Student: The target is an excisionase from Alteromonadales. Its sequence is: MKNTPFKADSRLIQLGWVHPRVIEALKGLTSDQLSTRRKSGKFVEGKHWMKDPMGTVMWNFENLDAWIEGVE

The starting minibinder, 87 residues long, is: SADQAETDREVIADIAPDPLKAVLILRKTIRQLRRRLRKLPKSSPRWKRLRKQLRNVYRLLRIAKMMARAEGYEVVEEAGDEEDDDN

Folding the sequences together gives this model.
Amino acid sequence: MKNTPFKADSRLIQLGWVHPRVIEALKGLTSDQLSTRRKSGKFVEGKHWMKDPMGTVMWNFENLDAWIEGVE
Amino acid sequence: SADQAETDREVIADIAPDPLKAVLILRKTIRQLRRRLRKLPKSSPRWKRLRKQLRNVYRLLRIAKMMARAEGYEVVEEAGDEEDDDN
């Protein structure tokens, strides 16, 4: 019964701001690697990371791709 | 292990609350990782890291498909859903 049109639009799906465990699972950057680079200023607040209202550092899934590809 | 499966389900829920949407995202991720792997020499540390990451994503895809079926979705199998040994 449950069918979804998402298959036709999968190219447009954006995750946006996600928990660091999603970044580790899908992009291979560990929480320690993310934290170290954030604290050293390699990532831009408001672009690559932000804090949610509970203080958790959240990461922009799509904007990290550009950084990863530029550094590799 | 039961602990790894619980962790994997939590990660999948963070990817998308709808497990079928998570399946689509994981398929996209696999395609992206495969493209990046083809650009790298197999001897490089980056290749080895990405290959390990790709295996993790295949594992998550398998679980996300099971979660989607458990919610009543019809999940169509695609050729790229399975890791092949092409090297």

What is the site like?

Tutor: It is largely helical, with hydrophobic target residues I13, L15, V22 and L26 alongside polar S10, R21 and E72. All structures, gains, losses and neutral effects here are computed estimates, not measurements. Each step edits the template, the best binder so far. Residues belong to the binder unless marked as the target's.

Student: I25 in helix 2 rests against target I13 and L15, while loop residue G72 grazes target M1 and K2. Does I25->Y + G72->F weaken binding?

Tutor: Yes, that is the prediction. No reliable pose emerges, so contacts cannot explain why.

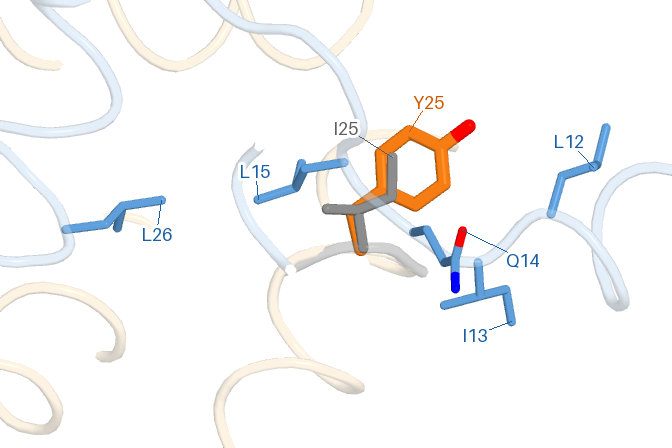
I25->Y near target I13, L15 and L26, with the old side chain gray, the new one orange and target residues blue. Each close-up shows one of several predicted models, with close polar atoms joined by dashes; the discussion ignores those that don't recur across predictions.

Student: Q53 in helix 3 lies against target K27. Would Q53->V be worth keeping?

Tutor: Yes, predicted binding improves, and it joins the template. Valine meets target L26, probably a better hydrophobic match.

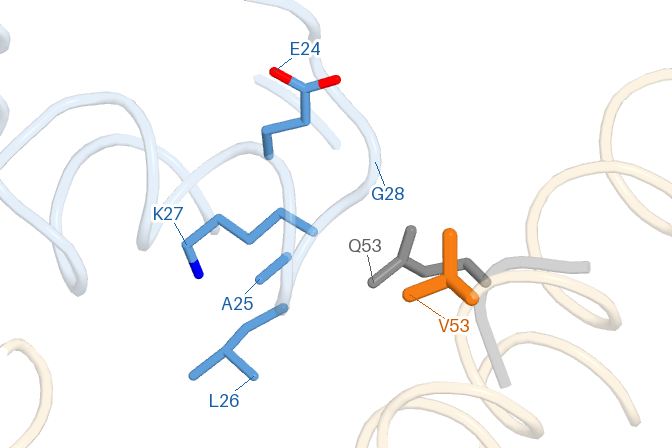
Q53->V near target L26 and K27.

Student: K28 in helix 2 hydrogen-bonds to the backbone of target I13. Is binding worse or better with K28->H?

Tutor: Neither, as modelled, so lysine stays. Histidine loses that bond but leans on target S10, which may compensate.

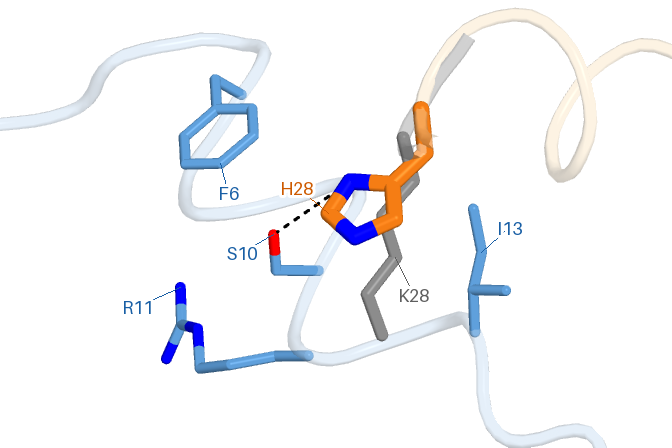
K28->H near target S10 and I13.

Student: T7 in helix 1 and loop residue A16 lack lasting contacts, while V53 touches target L26. Does T7->K + A16->S + V53->Q do anything to binding?

Tutor: Yes, it is predicted to weaken it. K7 and S16 find no partner, and Q53 only skims the target. Undoing the earlier valine gain is the likely cause.

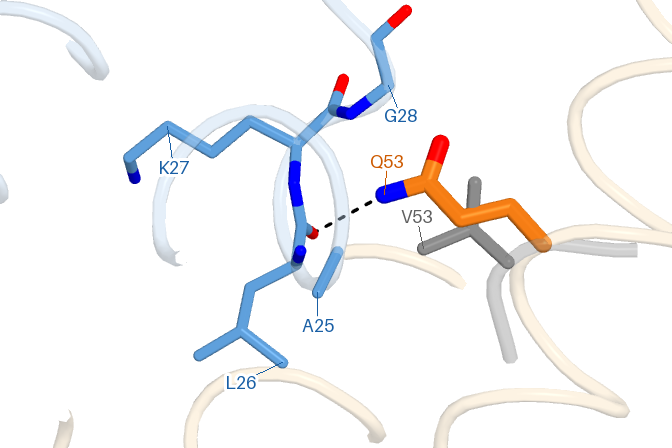
V53->Q near target A25, L26 and K27.

Student: R31 in helix 2 hydrogen-bonds to target S10, and L60 in helix 3 brushes target A25 and L26. Where does R31->N + L60->V land relative to the template?

Tutor: Below it in predicted binding. N31 loses the bond, V60 meets target L26, and the binder shifts, taking I15 and T29 off that leucine. Either edit could be responsible.

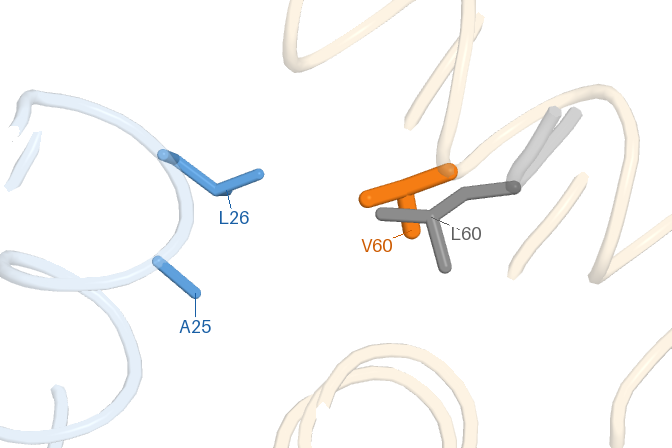
L60->V near target A25 and L26.

Student: D14 in helix 1 forms a salt bridge with target R21, and R46 in helix 3 touches target E72. Does D14->W + R46->L weaken binding?

Tutor: Yes, in the model. Both replacements still touch those partners but no longer complement their charges, which may explain the drop.

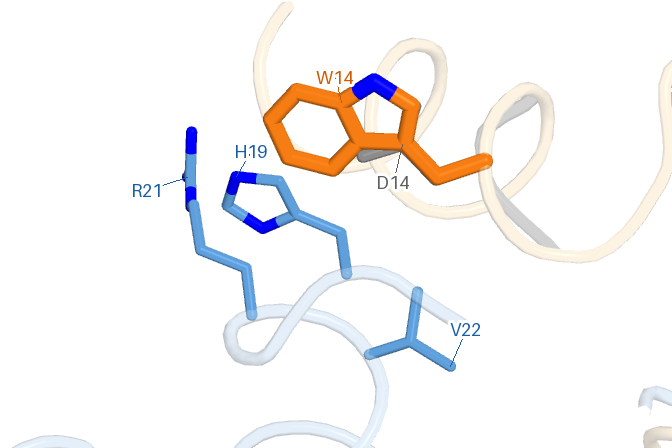
D14->W near target R21 and V22.

Student: I15 in helix 1 sits against target V22 and L26, and K28 bonds to target I13's backbone. Would I15->R + K28->Y be worth adopting?

Tutor: No, predicted binding falls sharply, and no pose is trustworthy. A charge in a hydrophobic patch could be costly, as could tyrosine's bulk.

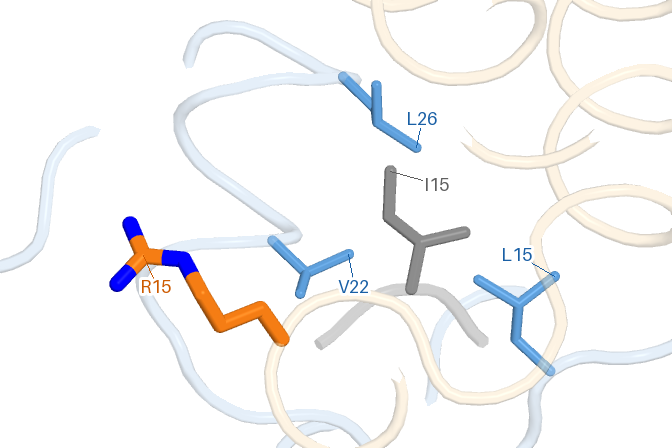
I15->R laid onto the earlier design's pose, near target L15, V22 and L26.

Student: E10 in helix 1 grazes target R21, D14 pairs with that arginine, and K28 has its backbone bond. Is binding worse or better with E10->Y + D14->G + K28->R?

Tutor: Better, by prediction, and all three carry forward. Y10 has no stable partner, and G14 skims target V18 and V22. R28 bonds to the backbone of both target S10 and I13. Arginine's extra donors plausibly help, though this step cannot separate the edits.

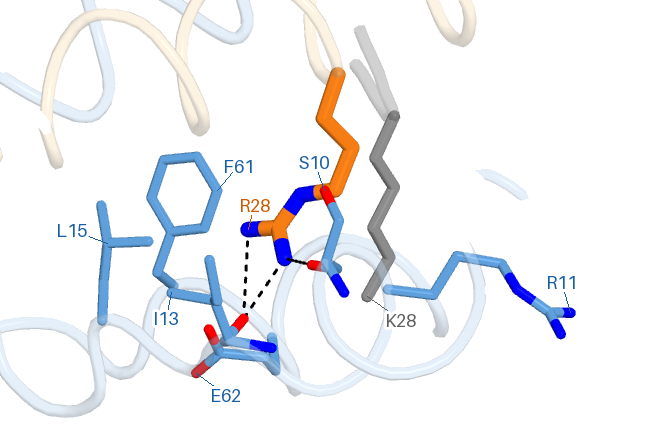
K28->R near target S10, R11 and I13.

Student: Neither T7 nor Y10 holds a contact. Does T7->K + Y10->E do anything at all?

Tutor: Yes, it strengthens modelled binding, and both enter the template. K7 stays unengaged, E10 brushes target R21, and V11 gains target A25. Glutamate's attraction to arginine may contribute, but the contact is faint.

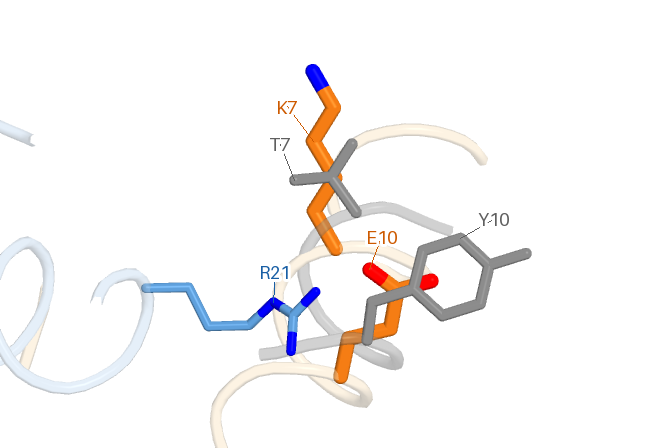
T7->K + Y10->E with target R21.

Student: In helix 2, A22 has no regular partner, while I25 touches target I13 and L15. Where does A22->T + I25->V land?

Tutor: Above the template in the predictions, so it takes over. The smaller valine keeps both contacts, T22 makes none, and I15 gains target L15. The helices may settle more snugly, though neither edit is tested alone.

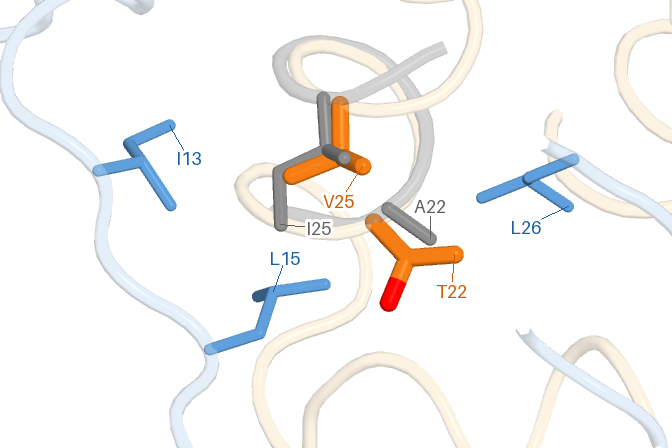
A22->T + I25->V with target I13, L15 and L26.

Student: E10 now forms a salt bridge with target R21, and T29 in helix 2 touches target L26. Does E10->H + T29->I weaken binding?

Tutor: Yes, the computed loss is large. H10 touches target R21 without the bridge, while I29 adds target F61. The lost charge pair or the larger residue at 29 could be to blame.

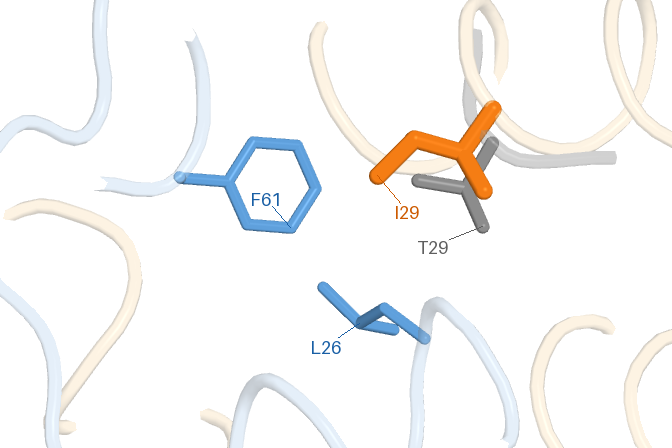
T29->I near target L26 and F61.

Student: L24 in helix 2 covers target I13, and R28 bonds to two target backbone positions. Would L24->G + R28->K be worth keeping?

Tutor: No, expected binding declines. Both positions lose their hold, and glycine may also loosen the helix.

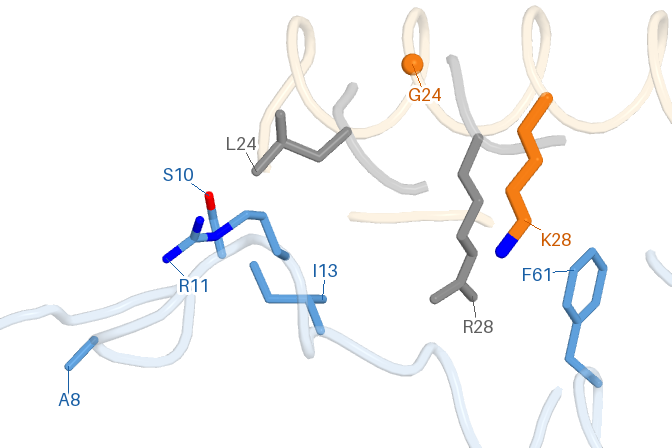
L24->G + R28->K near target S10 and I13.

Student: I15 touches target L15 and L26, L24 touches target I13, and T29 touches target L26. Is binding worse or better with I15->M + L24->D + T29->I?

Tutor: Far worse, as predicted. The binder repositions, M15 keeps only target L26, and D24 disengages. I29 reaches target I13, but K21 and V25 leave it. Aspartate probably suits that hydrophobic spot poorly, though any of the three may contribute.

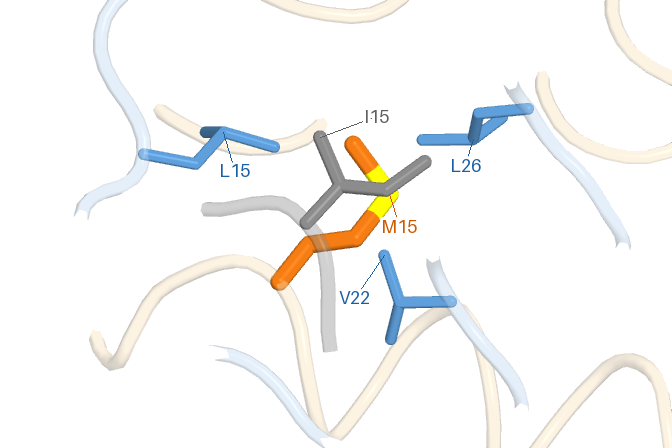
I15->M near target L15, V22 and L26.

Student: R28 still bonds to the backbone of target S10 and I13. Does R28->K alone do anything?

Tutor: Yes, it weakens predicted binding. Lysine merely grazes target S10, R11 and I13. Since the charge is unchanged, arginine's reach and branched hydrogen-bonding group appear to be what matter.

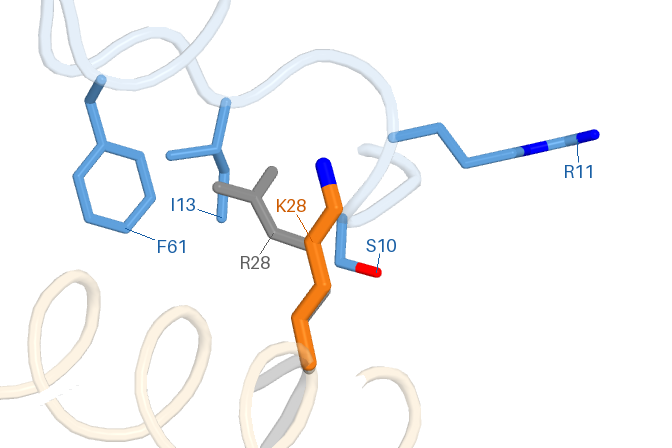
R28->K near target S10, R11 and I13.

Student: E10 pairs with target R21, and T29 rests on target L26. Where does E10->D + T29->V land?

Tutor: Below the template, in the model. The shorter aspartate loses the bridge, while V29 adds target F61. As with E10->H + T29->I, the cost could come from losing the bridge or threonine's hydroxyl.

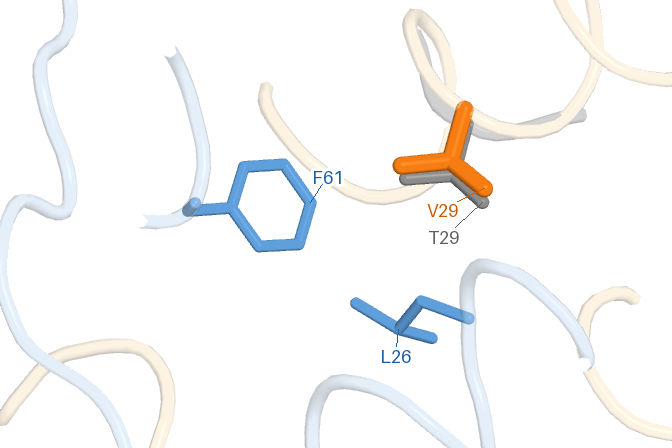
T29->V near target L26 and F61.

Student: G14 skims target V18 and V22, and R28 grips the target backbone. Does G14->D + R28->K weaken binding?

Tutor: Yes, it is expected to. D14 gains a bridge to target R21 as E10 loses its own, and K28 makes only faint contact. Lysine was unfavorable alone, so it could account for the decline.

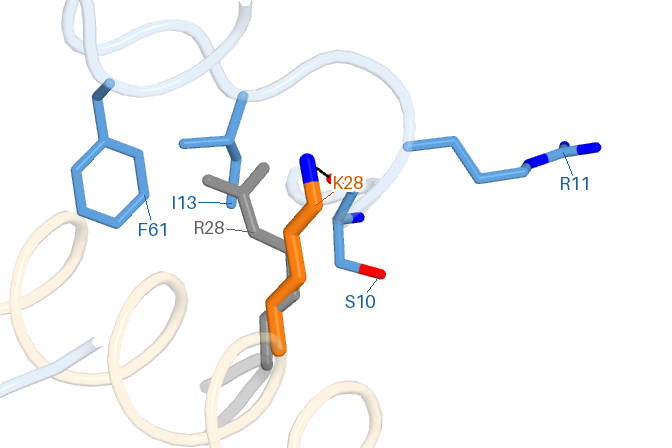
R28->K near target S10, I13 and F61.

Student: R27 in helix 2 lacks a lasting contact, and loop residue E74 brushes target N3. Would R27->H + E74->P be worth adopting?

Tutor: Not especially; predicted binding barely changes, and the template stays. Neither replacement engages the target, suggesting little was at stake.

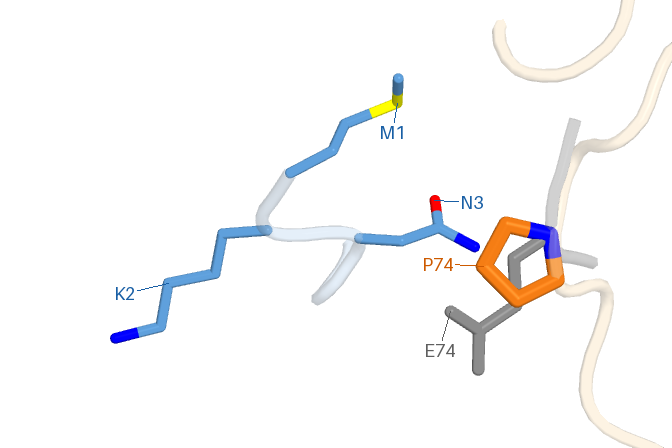
E74->P near target M1, K2 and N3.

Student: L33 in helix 2 grazes target L26, loop residue Y73 is now unengaged, and E74 brushes target N3. Is binding worse or better with L33->Y + Y73->W + E74->L?

Tutor: Much worse, by prediction. Y33 presses on target L26 and bonds to its backbone, but T29 loses that leucine, and W73 and L74 find no partner. Tyrosine may displace useful packing, though the loop edits cannot be excluded.

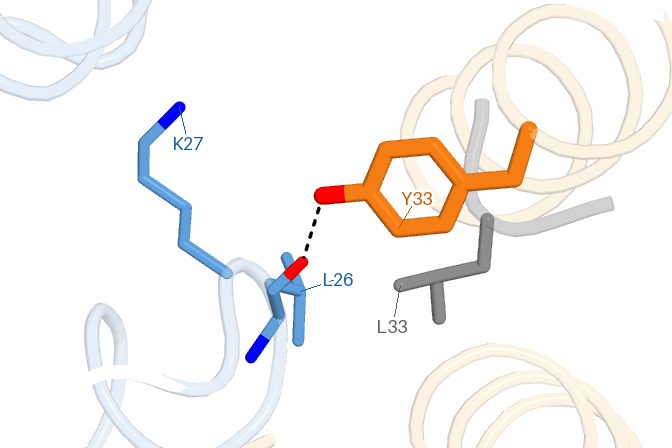
L33->Y near target L26 and K27.

Student: Which design is best overall?

Tutor: The one carrying T7->K + D14->G + A22->T + I25->V + K28->R + Q53->V. It is predicted to bind far better than the start, with a confidently modelled interface. Its sequence is: SADQAEKDREVIAGIAPDPLKTVLVLRRTIRQLRRRLRKLPKSSPRWKRLRKVLRNVYRLLRIAKMMARAEGYEVVEEAGDEEDDDN

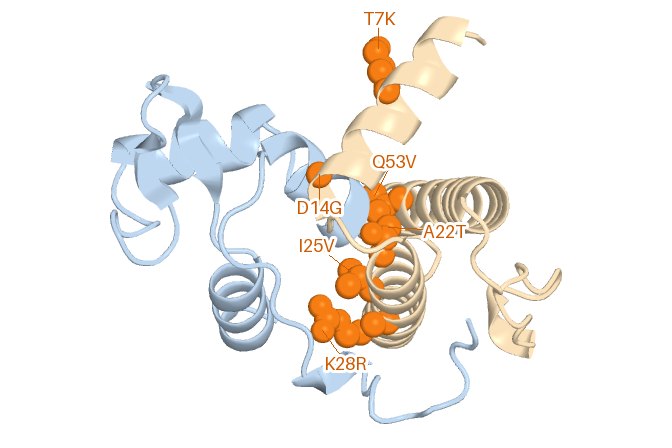
The whole final complex, with the target pale blue, the binder pale orange and side chains that differ from the start as orange spheres.

Student: What does this target want from a binder?

Tutor: The predictions favor modest-sized side chains over target I13, L15 and L26, supplied by the binder's I15, L24, V25, L26 and T29. Single edits support arginine over lysine at 28, for its backbone bonds, and valine over glutamine at 53, which ends up against target G28. Around these, the favored design pairs E10 with target R21, R31 with target S10 and R36 with target E72.

Combined edits give less certain warnings. The predictions lean against charges at 15 or 24, glycine at 24, aromatic bulk at 25 or 33, and giving up glutamate at 10 while making 29 more hydrophobic.